Learning from a minibinder against a Marinobacter tautomerase family protein

The target is a tautomerase family protein from Marinobacter, and the chain used here may be one domain of it. Tautomerases are enzymes that interconvert isomers by moving a proton. Every structure and every outcome below is a computer model's estimate, not a bench measurement.

Target sequence: MNTAPQVYVHGLVREGRSTEVKQALMSQMLEEIARIAGITAEDVWIYLQDIPATQMIEFGRFLPTPGKEAEWEKGMTPEKRSRLPKY

The binder is a 67-residue minibinder, and its starting sequence is the first parent sequence.

Starting binder: QKKYKKLRKLLKKLSKHDRMIFNLEMRKNGKVAKAPIVLRGGDEDAAETLSALMEEAIKEMKEALEQ

Predicted complex (target, then binder):
């Protein structure tokens, strides 16, 4: 029967990204996974799930809603700001 | 090749708070292997980074399934 591997992807992204960006990402992942694993695209499953920023915590704080990132960073103490990733 | 250019431009508009988490699973012959990938917004090489991370993850999963 079929002995080829199957690959599944469960993706989590902060809500608010455009369909265009998400679909471009999924298409790239599909192509790369099929090529690297040596399988057909039919053996790859990809699911992306949006998560509201109010349901995500990073650095001990809920994430900013889209567009509020700079204000979120300014609300941190200088010591905590030095621990933020460069980007 | 053209997809990577478009995807790169789109990903450059993301903030560092647009971290994307991908949990990959490879299944073969009743065995399962898992590998997580994290892709960060704001990285101008994000498309190339994603490709490299998937290559590493798939290699690791294949090795795990051979045990």
């Amino acid at each position: 029967m079929n002995t080829a591997p199957q690959v599944y992807v469960h993706g989590l992204v902060r809500e608010g990204r455009s369909t265009e960006v998400k679909q471009a990402l999924m298409s790239q992942m599909l192509e790369e996974i099929a090529r690297i694993a040596g399988i057909t695209a039919e053996d790859v499953w990809i699911y992306l799930q949006d998560i509201p920023a109010t349901q995500m915590i990073e650095f001990g704080r809920f994430l900013p809603t889209p567009g509020k990132e700079a204000e979120w960073e300014k609300g941190m103490t200088p010591e905590k700001r030095s621990r933020l990733p460069k980007y | 090749q053209k997809k990577y250019k478009k995807l790169r431009k789109l990903l450059k508009k993301l903030s560092k708070h647009d971290r994307m988490i991908f949990n990959l699973e490879m299944r073969k012959n009743g065995k399962v292997a898992k590998a997580p990938i994290v892709l960060r917004g704001g990285d101008e090489d994000a498309a190339e980074t994603l490709s490299a991370l998937m290559e590493e993850a798939i290699k690791e999963m294949k090795e795990a399934l051979e045990q």

The site on the target has three parts. The first is a strand, Q6 to R14, which the binder's own first strand (R19 to K28) runs alongside, joined by backbone hydrogen bonds. The second is a helical face where greasy residues (A24, L25, M29, I33, I36) sit among polar ones (E20, Q28, E32), covered by the binder's first and second helices. The third is a rim of loops and helix ends, including R17, E58, P64, E69, W72 and the tail from R83 to Y87. The binder's F22 sits at the center, against the target's V9, G11, L25, M29 and L48. For each variant, try to guess the outcome from the swaps before reading on.

The first variant is L7E/K16Y/D18W, with one swap in the first helix and two in the loop after it. It is computed to be neutral, so the parent sequence stays. In the parent, L7 lies on the target's A24, L25 and Q28, K16 pairs with E73, and D18 forms salt bridges with R14 and R17. E7 keeps only a faint touch on Q28 and Y16 has no lasting contact, but W18 now covers W72 and E73. Those new aromatic contacts may offset the losses, though the swaps were not separated.

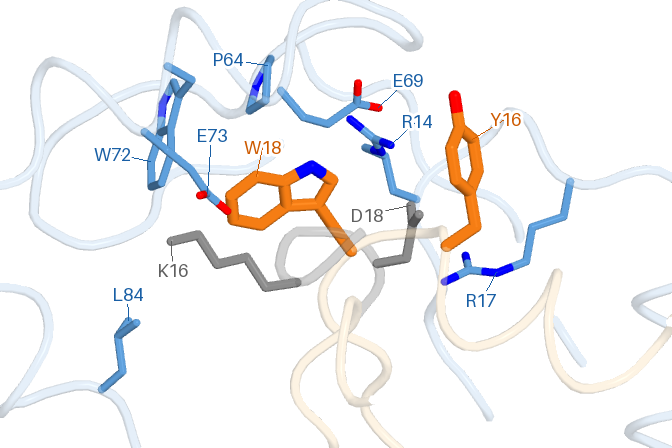
The binder's D18W and K16Y swaps, old side chains in gray and new ones in orange, near the target's R14, R17, E69, W72 and E73 in blue. Only one of the repeated predictions is pictured each time, with dashes for its possible hydrogen bonds; a bond that most other predictions lack is treated as absent in the text.

Next comes D18P/M20F/R40S, touching the loop, the first strand and the second strand. This variant is predicted to destabilize the complex, and the parent sequence is kept. P18 still rests on the target's R17 but cannot form the salt bridges that D18 made with R14 and R17, a likely part of the cost. F20 stays on V13 just as M20 did, and position 40 has only a marginal contact either way. Nearby, H17 loses P64 and E69.

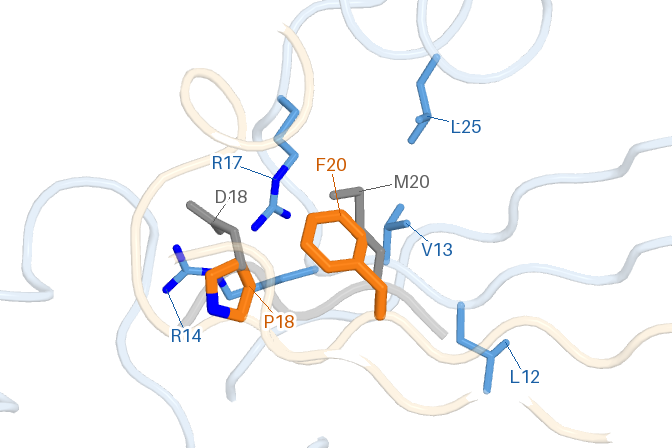
The binder's D18P and M20F swaps beside the target's V13, R14 and R17.

E25D/I58V trims two side chains, one in the first strand and one in the second helix. The model sees no meaningful change, and the parent sequence stands. D25 keeps the backbone pairing with the target's Y8, which does not depend on the side chain. V58 still covers I36 and A37 but no longer reaches I33, presumably because it is smaller.

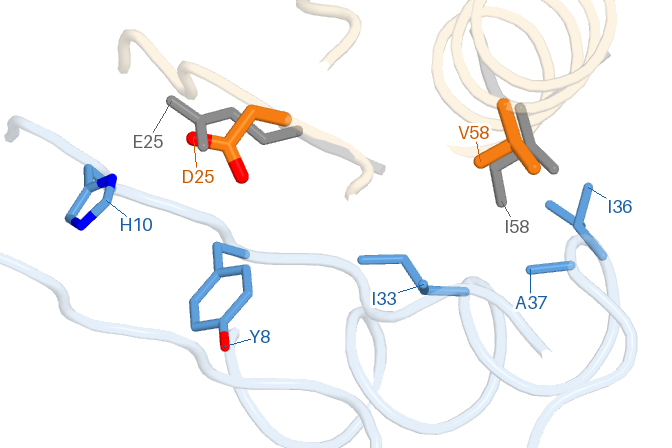
The binder's I58V and E25D swaps near the target's Y8, I33, I36 and A37.

R40K/E55D makes two conservative swaps, each keeping its charge. It too is computed to be neutral, and the parent sequence does not move. K40 grazes the target's P85 as R40 did, and D55 remains against I36 as E55 did. With charge and contacts both preserved, little difference would be expected.

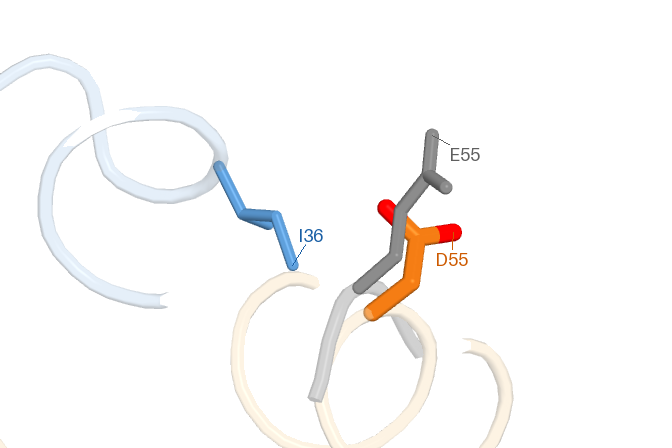
The binder's E55D swap beside the target's I36.

R19M/I21V/R27K places three swaps along the binder's first strand. Again the prediction is a draw, so nothing is carried forward. R19 forms a salt bridge with the target's E58, while M19 merely lies against it; R40 picks up a salt bridge to E58 instead, which may compensate. V21 and K27 keep their backbone hydrogen bonds to L12 and Q6, and K27 still covers Y8.

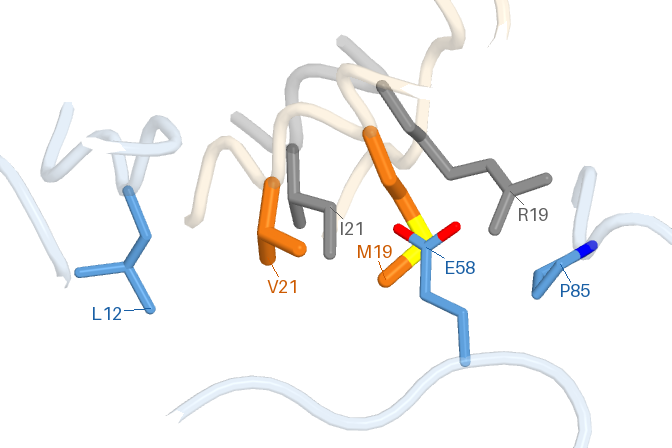
The binder's R19M and I21V swaps near the target's L12, E58 and P85.

L10M/K28R/N29D changes one residue in the first helix and two where the first strand ends. This variant is predicted to stabilize the complex and becomes the new parent sequence. M10 holds the same target neighbors as L10, E20 and V21. R28 reaches T3 as well as P5, and D29, where N29 had no steady contact, now hydrogen-bonds to T3. The new polar contacts at T3 are a plausible source of the gain, but the three swaps were made together.

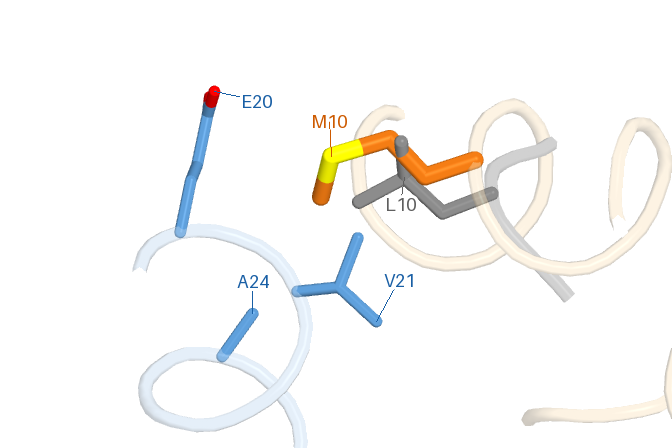
The binder's L10M swap near the target's E20, V21 and A24.

M10L/L14F/H17I returns position 10 to leucine and puts two larger or greasier side chains around the loop. It is computed to be favorable and replaces the parent sequence. F14 extends from the target's R17 to V13 and L25 as well, contacts that L14 lacked. I17 gives up H17's hydrogen bond to E73 but lies across R14, P64, E69 and W72. The likeliest reason is better-filled greasy surface, even though L7 loses L25 and Q28, and R19 loses its salt bridge with E58.

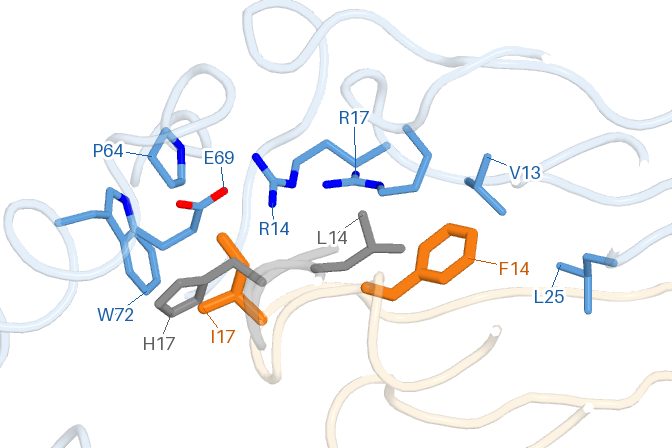
The binder's H17I and L14F swaps near the target's V13, R17, L25, P64 and W72.

R19T/R27E removes two positive charges from the first strand. The model again expects a more stable complex, and this variant is the new parent sequence. R19 had been resting on the target's Y87; T19 hydrogen-bonds to E58 and sits on P85. E27 keeps the backbone pairing with Q6 but leaves Y8, which E25 now covers. The small polar T19 seems to suit E58, while the contacts say little about why a negative charge at 27 would help.

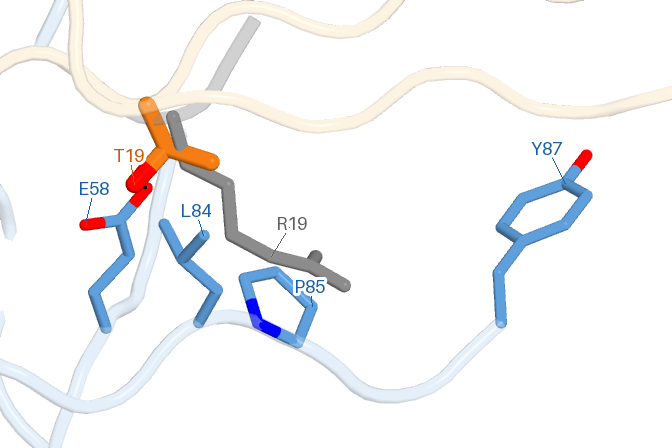
The binder's R19T swap near the target's E58, P85 and Y87.

F14Y/D29M adds a hydroxyl to the ring at 14 and replaces the charge at 29 with a greasy chain. It is predicted to destabilize the complex severely, and the parent sequence remains. Y14 loses the target's V13 and L25, keeping R17 and gaining E69, and the modelled binding pose shifts. M29 rests on T3 but loses D29's hydrogen bond to it. The added polar group may fit poorly against the greasy V13 and L25, though D29M could share the blame.

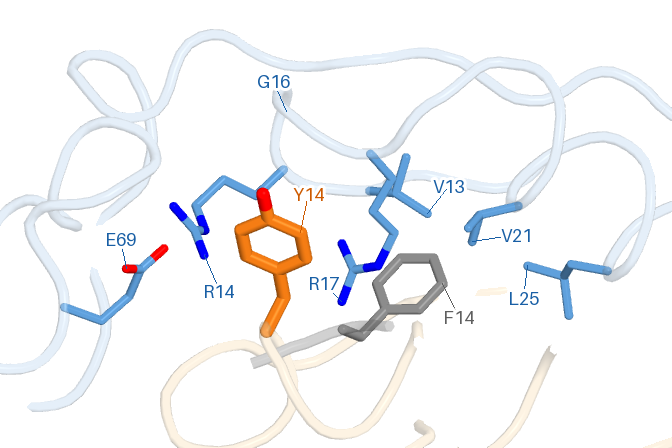
The binder's F14Y swap near the target's V13, R17, L25 and E69.

F22M/R40Y/L50F alters the central aromatic residue, the second strand and the second helix. The outcome is computed to be strongly unfavorable, and the swaps are dropped. M22 holds the target's V9 and M29 and touches L48, but loses G11. Y40 trades a hydrogen bond to the backbone of R83 for contact with P85 and Y87, while F50 gains M29. Losing the flat aromatic ring at the center is a reasonable suspect, but not an isolated one.

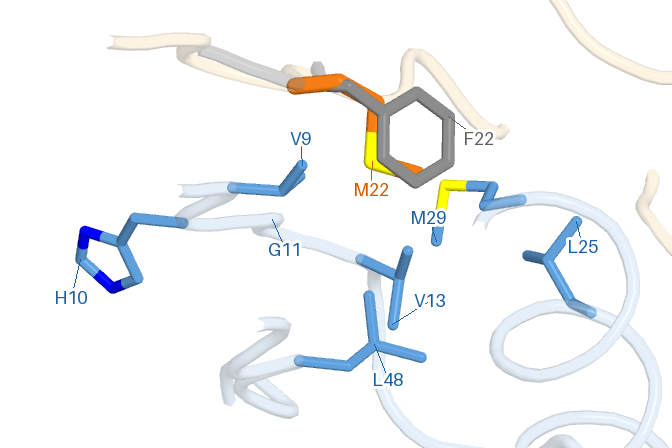
The binder's F22M swap near the target's V9, G11, L25, M29 and L48.

D18Q/E27L takes away two negative charges. A large destabilization is predicted, so the parent sequence holds. Q18 hydrogen-bonds to the backbone of the target's R14 and still lies on that residue, but it has no charge with which to pair R14 and R17. L27 keeps its backbone bond to Q6 and even adds contact with Y8. The lost salt bridges are the clearest deficit.

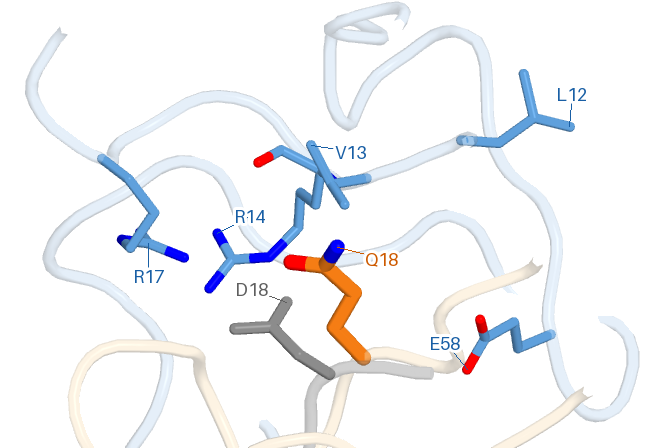
The binder's D18Q swap near the target's R14, R17 and E58.

M26F/S51T/I58R modifies the end of the first strand and two places on the second helix. This variant is computed to be far less favorable than the parent sequence, which stays. F26 keeps the target's V7 but loses P5, and T51 has only a slight touch, as S51 had. R58 hydrogen-bonds to the backbone of I36, yet loses I33. A charged chain in the greasy patch of I33, I36 and A37 probably costs more than that bond returns.

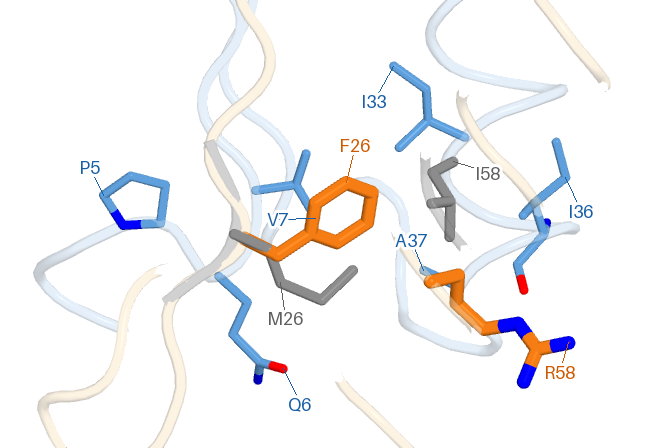
The binder's I58R and M26F swaps near the target's P5, V7, I33, I36 and A37.

E25D/E27K revisits two neighbors on the first strand, now in the newer parent. It is predicted to leave stability essentially unchanged, and it is not adopted. D25 keeps both its backbone bond and its contact with the target's Y8, and K27 keeps the backbone bond to Q6. Reversing the charge at 27 therefore has no clear effect in this pairing.

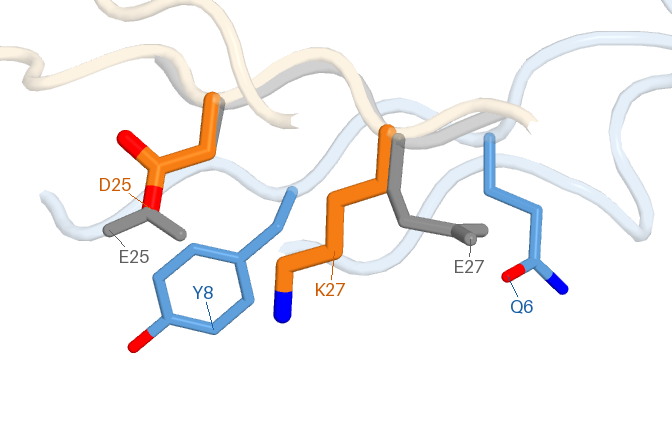
The binder's E25D and E27K swaps near the target's Q6 and Y8.

L10R/F14L/L39V puts a charge on the first helix and shrinks two greasy side chains. The complex is expected to be much less stable, and the parent sequence survives. R10 gains a salt bridge with the target's E20 but leaves A24 and Q28. L14 retains R17 alone, losing V13 and L25, while position 39 is marginal before and after. The smaller side chain at 14 probably leaves greasy surface uncovered.

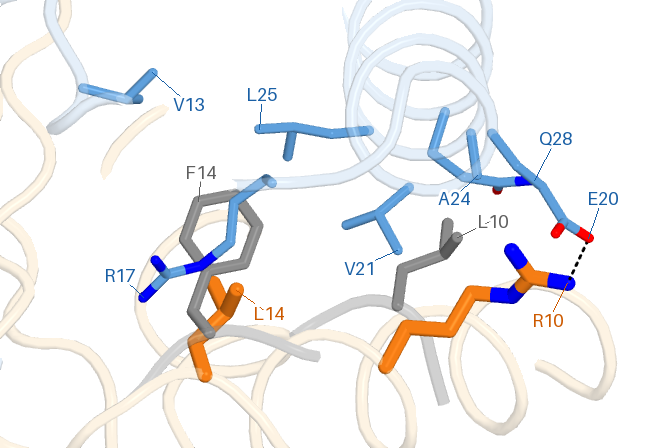
The binder's L10R and F14L swaps near the target's V13, R17, E20, A24 and L25.

I21L/F22Q/D29N makes two swaps in the middle of the first strand and one just past its end. It is computed to be heavily unfavorable, and the parent sequence is retained. The model cannot place this variant on the target with confidence, so there are no new contacts to compare. In the parent, F22 fills the space over V9, G11 and M29, and a polar glutamine there is a likely problem, though the other swaps are not cleared.

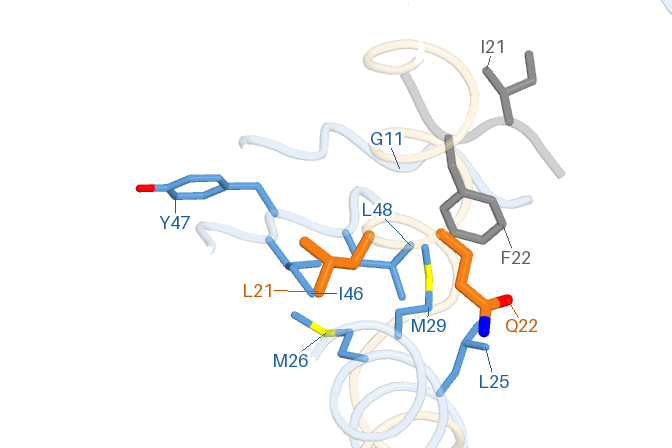
The binder's I21L and F22Q swaps, with the variant laid onto the parent's pose, near the target's G11, L25, M29 and L48.

K6R/D18T/L24Y spans the first helix, the loop and the first strand. A severe loss of stability is predicted, and the swaps are set aside. R6 actually gains a hydrogen bond to the target's Q28 and a salt bridge with E31, and Y24 keeps V9 while adding I33. T18 still touches R14 but forms no salt bridge with R14 or R17. That missing charge is the one obvious loss among several gains, so the contacts explain the result only in part.

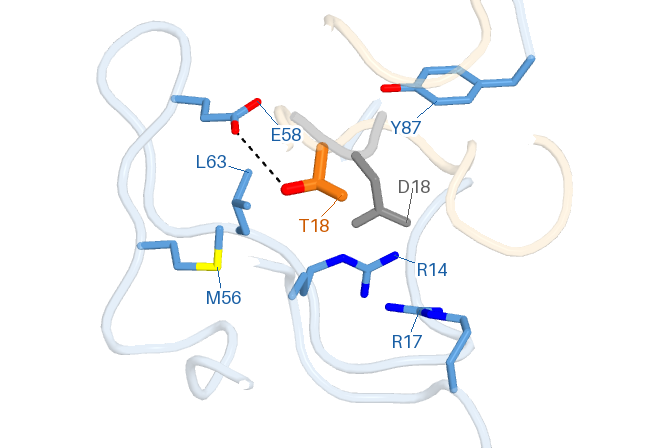
The binder's D18T swap near the target's R14, R17, E58 and Y87.

The best design overall is therefore the parent sequence produced by R19T/R27E. It differs from the start by L14F, H17I, R19T, R27E, K28R and N29D, and it is predicted to be far better than the start, in a confidently modelled pose.

Final binder: QKKYKKLRKLLKKFSKIDTMIFNLEMERDGKVAKAPIVLRGGDEDAAETLSALMEEAIKEMKEALEQ

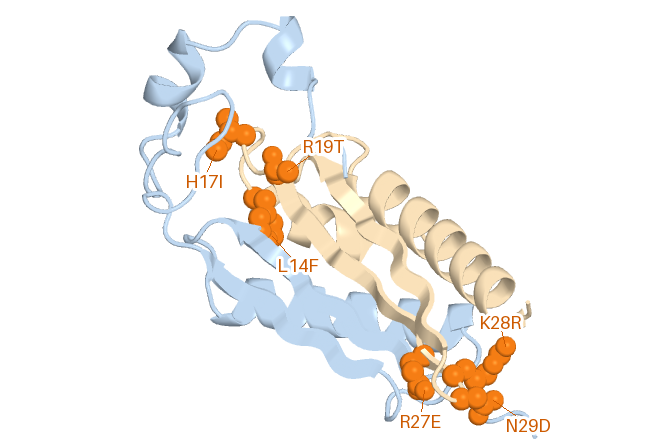
The whole final complex, target in pale blue and binder in pale orange, with the side chains that differ from the start as orange spheres.

What does this target want from a binder? The predictions favor a strand laid along the target's Q6 to L12, and its backbone bonds tolerate modest side-chain swaps, such as E25D, well. At the center, position 22 should stay a phenylalanine over V9, G11 and M29; methionine and glutamine both appeared in much poorer variants, always with other swaps. Position 14 also favors phenylalanine, reaching V13, R17 and L25, since tyrosine and leucine each lost two of those contacts in variants that fared far worse.

Position 17 suits a greasy isoleucine against P64 and W72. Position 18 is best kept as aspartate, facing R14 and R17: proline, glutamine and threonine all came with losses, although tryptophan, in different company, was neutral. A small polar threonine at 19 and an aspartate at 29 fit E58 and T3, with credit shared among swaps. Position 58 needs a greasy side chain over I36 and A37, where valine serves about as well as isoleucine, and arginine is best avoided. Position 10 accepts leucine or methionine, while arginine there is suspect. At 27 the evidence is mixed: glutamate arrived with a gain, yet lysine did about as well.